# Mutating a nanobody against a Thermocrispum DUF6188 protein

The target is a DUF6188 family protein from Thermocrispum.

Target sequence: MDLGVAGQFIAEATGEFALVVRTDGGVEVRVESDFTVSGNRGTVTYSPDTITDSTVFNWLVGKRIIAAVVDDAGALTMTLADGTKISVPPDEEFEAWTLAGPGARKIVSMPGGELTVFSGDK

Starting nanobody, numbered sequentially along the chain: QVQLQESGGGLVQPGGSLRLSCAASGSIFGISTMGWYRQAPGKQRELVAAITESGRAHYADSVKGRFTISRDNAKNTVYLQMNSLKPEDTAVYYCTADPELVSTRYWGQGTQVTVSS

Structure prediction before any mutation:
């Protein structure tokens, strides 16, 4: 599934028990499970429970998203123009990530990786 | 109009317990991560605990095992049960709401917790 955010810029990136990315297209992606950030400086794995500094992801602000896709297992991969890759595997116990967007659009990665999709057609 | 109202603070001896409550008004509770921050005099405000819309709780290392955050969605209320209190837990405790798609975090007025020997 393509999340439809390619070409948007990251306007906000905060980290308080989560990674929360907000785009200039009015989309929020909230990551509440383990994830990795990889790029030319290597790969770092983050656990949300250890993220207590709201500024830890400020370096993402201003970067352009070139892809955000969800595979058949429910894993999210977000790729940025500078080669940064944010990878969120599904979580067996919890909602790993959510997307909220214009028109009350919402997508939830359910426990086990199945997606629940909400449209804003109400 | 979002309003957050804390209650339950007070003076307690070391080893004691307190339960903080935060009632939220408005329609944002169900789309918010609710949280507690604290600020001791002369210190930076620090994150203590948070609970997601789905009920997943997170804690700072300094309070893990002693504090429990919970939410009652029917009452639009979040709680912080604080056990085994220490003098270093003395602070003003603030309730927060962090709703989806809003860059502004909402803050309560704060409630004083004093742990003194």

Nothing here is measured: all structures and binding effects are computed predictions.

## 1. Candidate L101I

The L101I variant's affinity is estimated to be lower than that of the starting nanobody. In the binder's CDR3, Leu101 lies against target Val27, Glu28, Ala100 and Gly101, and its backbone hydrogen-bonds to Glu28. Isoleucine branches closer to the backbone and may fit less well, though it yields no reliable pose to inspect.

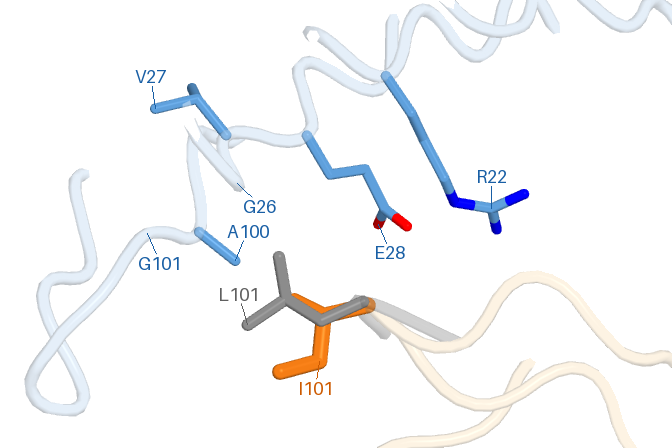
L101I overlaid on the earlier pose near target Val27, Glu28, Ala100 and Gly101, with the old side chain gray, the new one orange and target residues blue. These views use one predicted model apiece and draw its polar contacts as dashes; only those that persist from model to model count as bonds in the text.

## 2. Candidate T33D

T33D also compares unfavorably in predicted binding. Thr33, in CDR1, only grazes target Arg30 and Glu32. Aspartate could pair with the former but be repelled by the latter; the pose is too uncertain to show which happens.

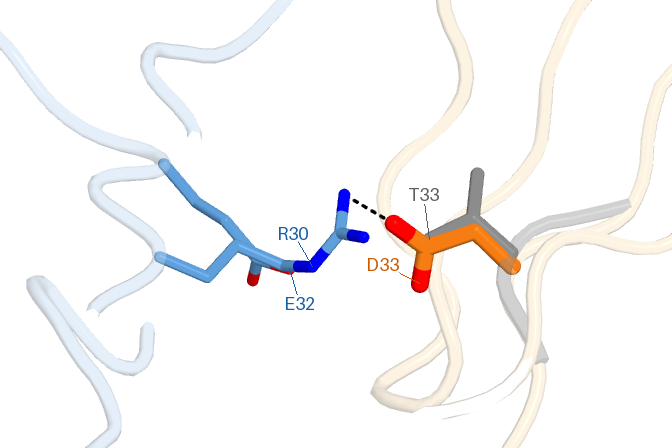
T33D beside target Arg30 and Glu32.

## 3. Candidate R56Y/S103T

With R56Y/S103T, the expected outcome is a decline in binding. Arg56, in CDR2, hydrogen-bonds to the backbone of target Glu32 and rests on Phe94, while Ser103, in CDR3, brushes target Glu12 and Arg22. Replacing the better-connected arginine is the likelier cause, but the mutations are not separated and no dependable pose emerges.

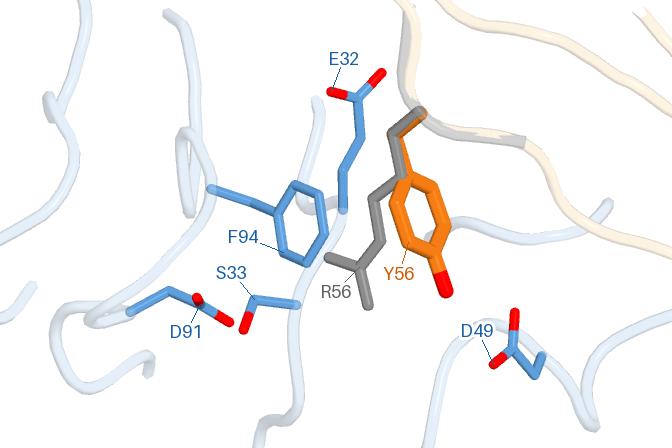
R56Y overlaid on the earlier pose near target Glu32, Asp91 and Phe94.

## 4. Candidate A50M

A50M is predicted to strengthen the interaction. In CDR2, Ala50 reaches only target Phe17, whereas methionine also lies against Glu16, plausibly filling spare room beside the aromatic ring. Binder Arg56 gains a salt bridge to target Asp91, although binder Asp98 loses its bridges to Arg22 and Arg30. This candidate becomes the working design.

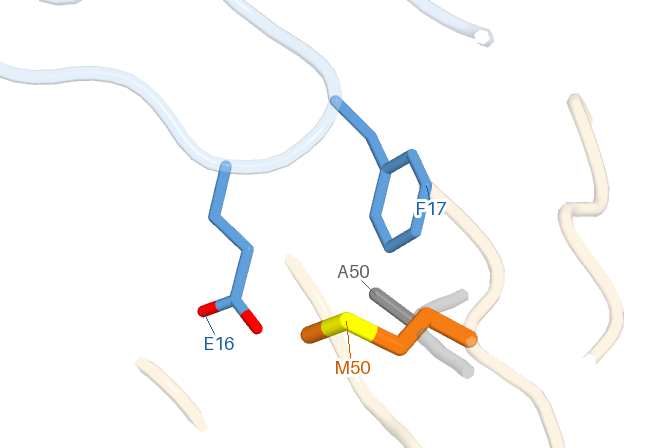
A50M beside target Glu16 and Phe17.

## 5. Candidate S103L

For the binder carrying S103L, modelled association is disfavored relative to the working design. Leucine presses on target Glu12 and Arg22, which serine hardly reaches, but binder Leu101 loses its packing against Glu28. A nonpolar group between charged residues probably earns too little to offset that disturbance.

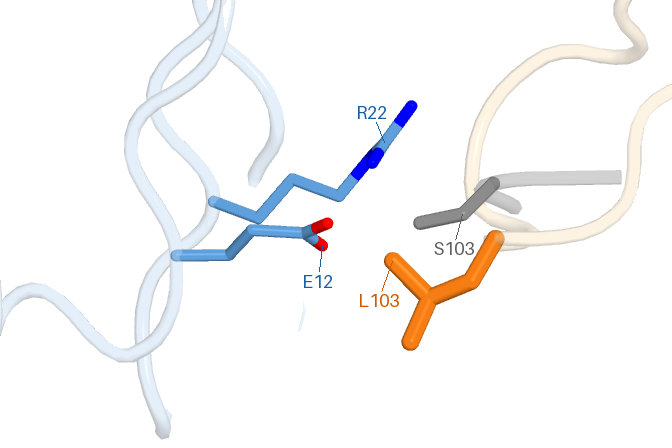
S103L beside target Glu12 and Arg22.

## 6. Candidate G55L/L101Y

The affinity of G55L/L101Y is estimated to be far below that of the working design. Gly55, in CDR2, skims target Phe94, while Leu101 sits against Glu28 and Ala100. Both mutations add bulk, but without a credible pose neither can be singled out.

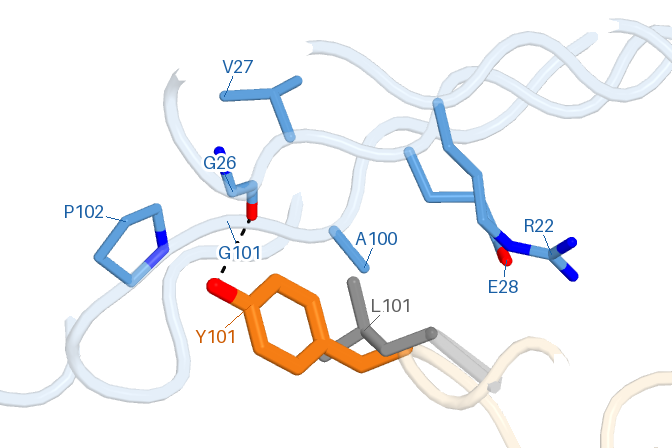
L101Y near target Glu28, Ala100 and Gly101.

## 7. Candidate L101Y/S103G

L101Y/S103G likewise falls far behind in predicted binding, and its placement is unresolved. Tyrosine replaces the leucine lying on target Glu28 and Ala100, and glycine removes a side chain near Arg22. The shared L101Y mutation is a suspect in this candidate and the previous one, but neither isolates it.

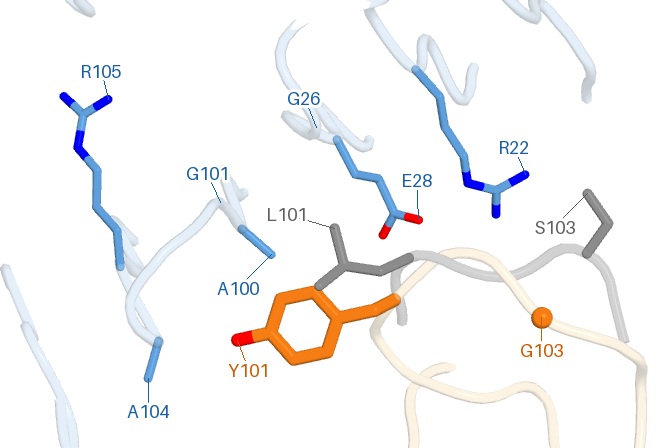
L101Y/S103G overlaid on the earlier pose near target Arg22, Glu28 and Ala100.

## 8. Candidate G55L/S103Y

For G55L/S103Y, the computed outcome is a decline in binding. Leu55 makes little more of target Phe94 than glycine does. Tyr103 leans on target Arg22, but the backbone hydrogen bonds from binder Leu101 to Glu28 and from binder Val102 to Arg22 disappear. The ring may be displacing CDR3.

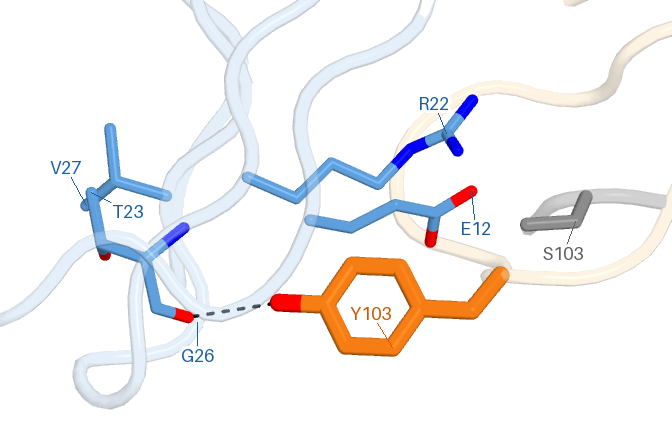
S103Y near target Glu12, Arg22 and Val27.

## 9. Candidate H58N

H58N is predicted to strengthen the interaction greatly. This CDR2 position still packs against target Phe17 and Asp49, though the histidine's hydrogen bond to Asp49 goes. The gains lie nearby: binder Ser54 hydrogen-bonds to the backbone of target Glu95, and binder Arg56 hydrogen-bonds to Ser33 and meets Pro48. The smaller side chain seems to let the loop settle closer. H58N joins A50M in the working design.

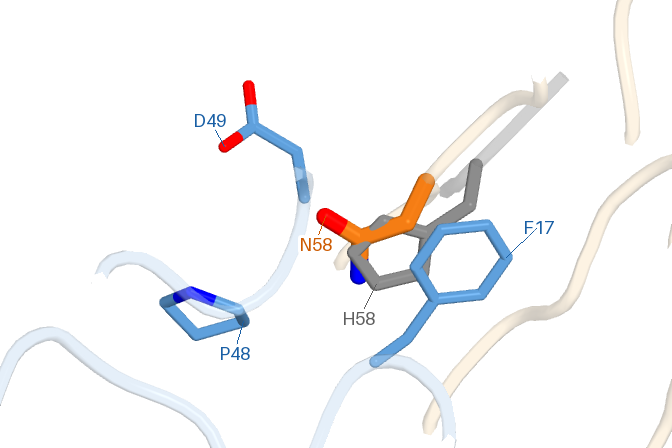
H58N beside target Phe17, Pro48 and Asp49.

## 10. Candidate N58Y

With N58Y, modelled association is strongly disfavored relative to the working design. Tyrosine still contacts target Phe17 and Asp49, but the contacts just gained by binder Ser54 and Arg56 vanish. Histidine and tyrosine together suggest that a ring here hinders the neighboring residues.

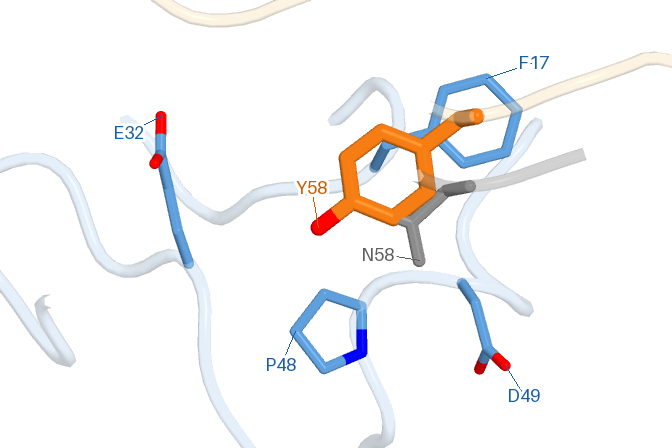
N58Y near target Phe17, Pro48 and Asp49.

## 11. Candidate T33A/S103H

The affinity of T33A/S103H is estimated to be lower than that of the working design. Alanine gives up the hydrogen bond that Thr33 now makes to target Arg30. His103 hydrogen-bonds to target Glu12 and lies on Arg22, and binder Asp98 regains its bridge to Arg30. As with Tyr103, however, the backbone bonds of binder Leu101 and Val102 are lost. Either mutation could be responsible.

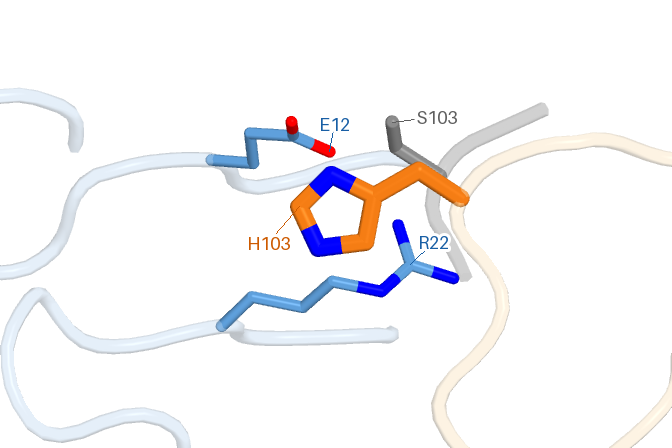
S103H beside target Glu12 and Arg22.

## 12. Candidate E53R/S103G

E53R/S103G comes out ahead in predicted binding. In CDR2, Glu53 pairs with target Lys106; arginine pairs with Glu95 instead, despite the like charge of Lys106 nearby. Gly103 has little contact with target Arg22. Binder Asp98 recovers its bridge to Arg30, while binder Val102 loses its backbone bond to Arg22. The credit cannot be divided, and both mutations enter the working design.

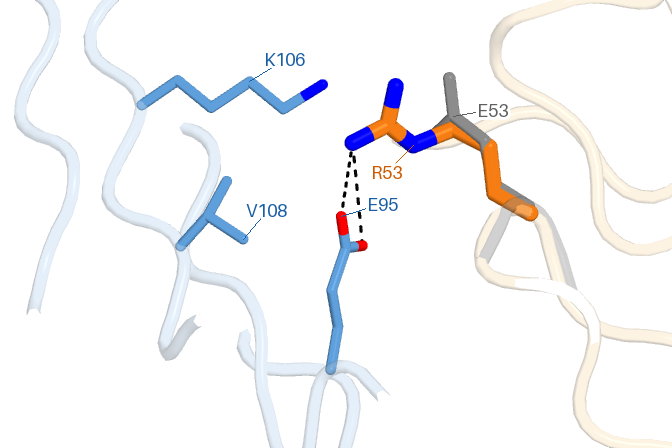
E53R near target Glu95, Lys106 and Val108.

## 13. Candidate R56F

For R56F, the expected outcome is a steep decline in binding. By now binder Arg56 forms salt bridges with target Asp34 and Asp91, hydrogen-bonds to Ser33 and the Glu32 backbone, and packs against Pro48 and Phe94. Phenylalanine offers neither charge nor a side-chain hydrogen-bond donor, which probably explains why no convincing pose is found.

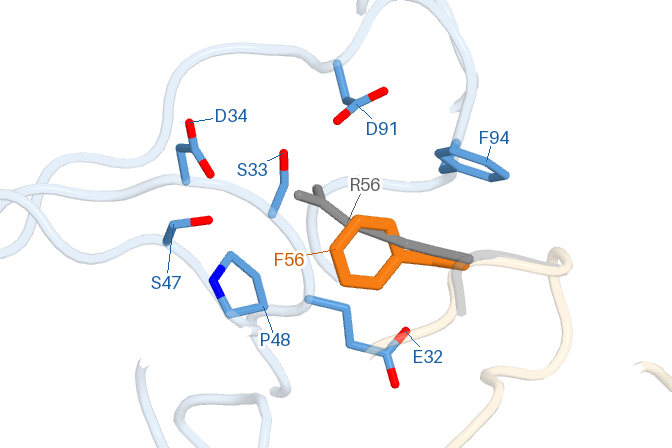
R56F overlaid on the earlier pose among target Glu32, Asp34, Asp91 and Phe94.

## 14. Candidate R56W

R56W is also predicted to weaken the interaction greatly, leaving the pose uncertain. Tryptophan can donate a hydrogen bond, but it is bulky and neutral. An aromatic surface apparently cannot compensate for the lost pairing with target Asp34 and Asp91.

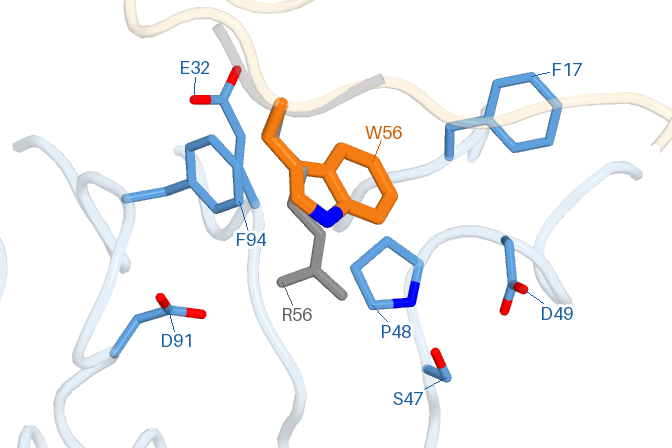
R56W overlaid on the earlier pose near target Glu32, Pro48, Asp91 and Phe94.

## 15. Candidate M50L

With M50L, modelled association is on par with the working design, which keeps methionine. Leucine covers the same target residues, Glu16 and Phe17. The position appears to need a nonpolar side chain larger than alanine, with some freedom of shape.

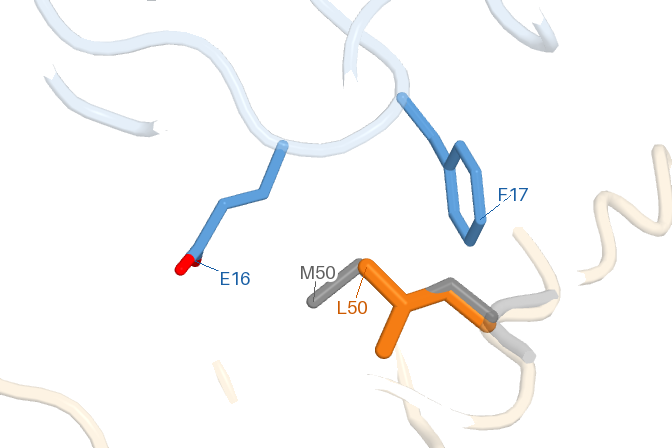
M50L beside target Glu16 and Phe17.

## 16. Candidate Y59L

The Y59L variant's affinity is estimated to be close to that of the working design. Tyrosine and leucine alike sit at the fringe of target Phe17 and Asp49, so this CDR2 side chain probably contributes little. Tyr59 stays.

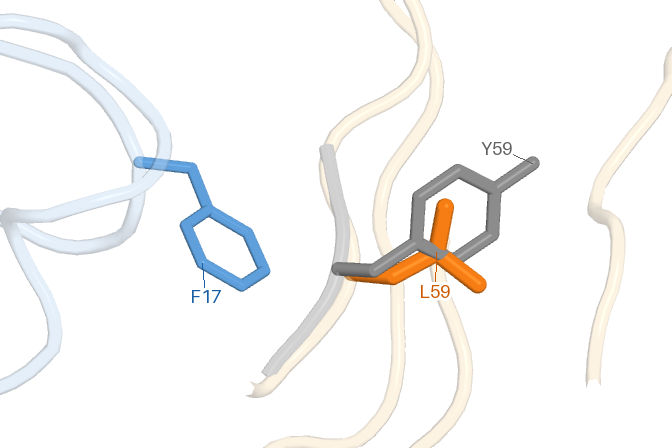
Y59L near target Phe17.

## 17. Candidate R56K

R56K trails the working design in predicted binding. Lysine keeps the positive charge and packs against target Glu32 and Phe94, but makes none of arginine's salt bridges or hydrogen bonds. Charge alone seems insufficient: arginine's broad guanidinium group can reach several partners at once.

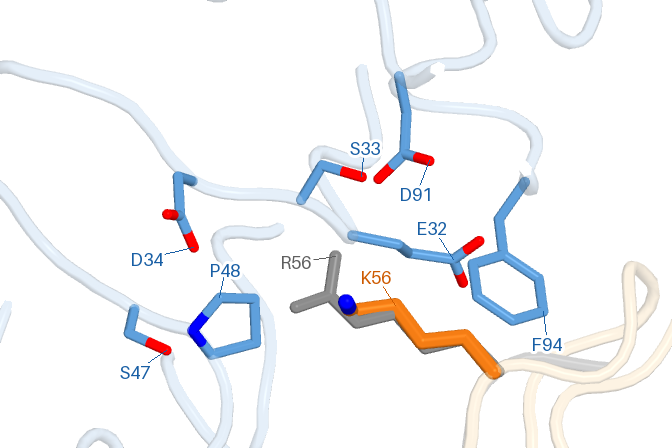
R56K among target Glu32, Asp34, Asp91 and Phe94.

## 18. Candidate G55N/L101Y

For G55N/L101Y, the computed outcome is essentially no change, and neither mutation is kept. Asn55 remains marginal to target Phe94. Tyr101 trades leucine's contacts with target Glu28, Ala100 and Gly101 for Ala104, while binder Val102 moves against Val27 and Glu28. This rearrangement may compensate. Tyrosine is thus tolerated in this background, though the contacts do not explain the contrast with its earlier pairings.

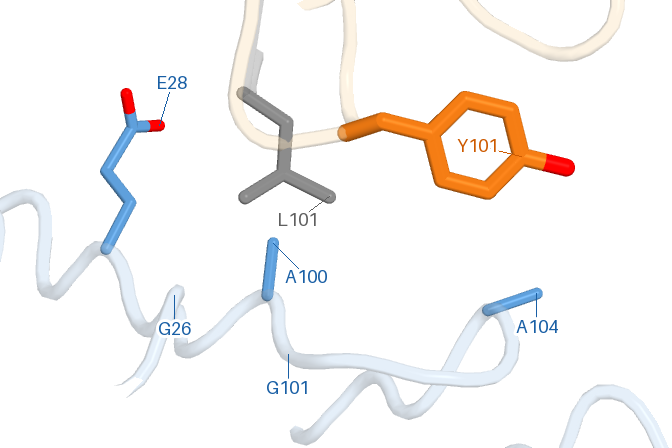
L101Y near target Glu28, Ala100, Gly101 and Ala104.

## 19. Candidate T52R/Y59I

T52R/Y59I is predicted to weaken the interaction greatly. In CDR2, Thr52 rests on target Glu32; arginine adds a salt bridge to it and a hydrogen bond to the Phe17 backbone, while Ile59 stays peripheral. Yet binder Thr33 loses its hydrogen bond to Glu32, and binder Ser54 loses its hold on Glu95. The long arginine may disrupt more than it adds, although Y59I is not tested alone.

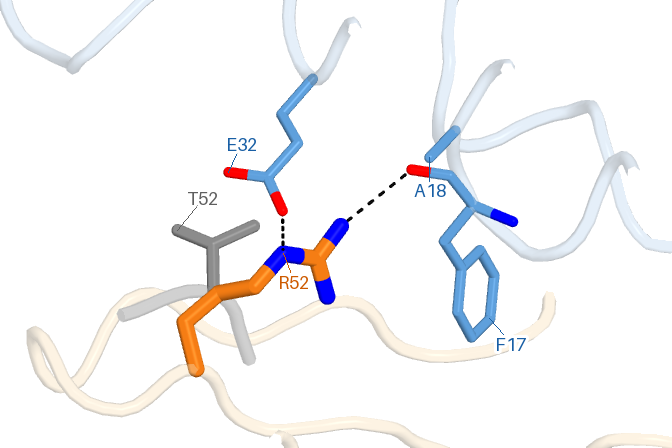
T52R near target Phe17, Ala18 and Glu32.

## The resulting design

The best design overall is candidate 12, carrying A50M/E53R/H58N/S103G. Its interface is modelled with confidence, and its predicted binding is far better than that of the starting nanobody.

Final sequence: QVQLQESGGGLVQPGGSLRLSCAASGSIFGISTMGWYRQAPGKQRELVAMITRSGRANYADSVKGRFTISRDNAKNTVYLQMNSLKPEDTAVYYCTADPELVGTRYWGQGTQVTVSS

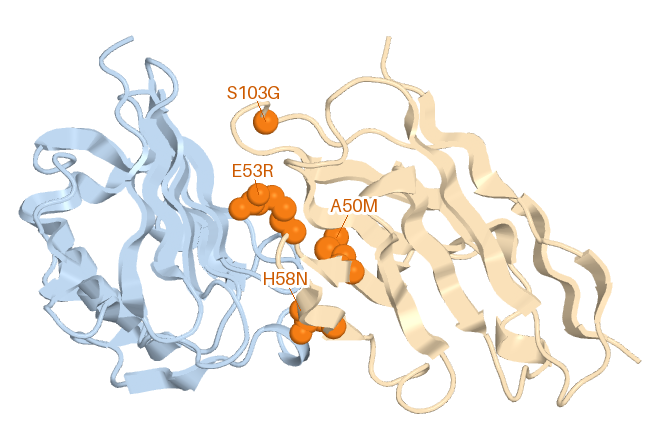
The final complex, with the target pale blue, the binder pale orange and the side chains that differ from the start as orange spheres.

## What the target wants from a binder

The predictions favor an interface centered on CDR2. Position 56 needs arginine to engage target Glu32, Ser33, Asp34 and Asp91. Position 50 suits methionine or leucine against target Phe17, and position 58 suits a compact asparagine, which appears to help binder Ser54 and Arg56 reach their partners. Arg53, facing target Glu95, is favored together with Gly103.

Around this core, the preferred design keeps binder Thr33 and Thr52 against target Glu32, and Leu101 against target Ala100 and Gly101 with its backbone bonded to Glu28. Binder Asp98, Glu100, Arg105 and Lys64 pair with target Arg30, Lys106, Glu16 and Asp49 respectively, although none is tested by mutation.

The predictions argue against aromatic residues or lysine at 56, rings at 58, aspartate at 33, isoleucine at 101 and bulk at 103, and more tentatively against arginine at 52. On this target, a new contact tends to be a poor trade when it costs neighboring residues their hydrogen bonds.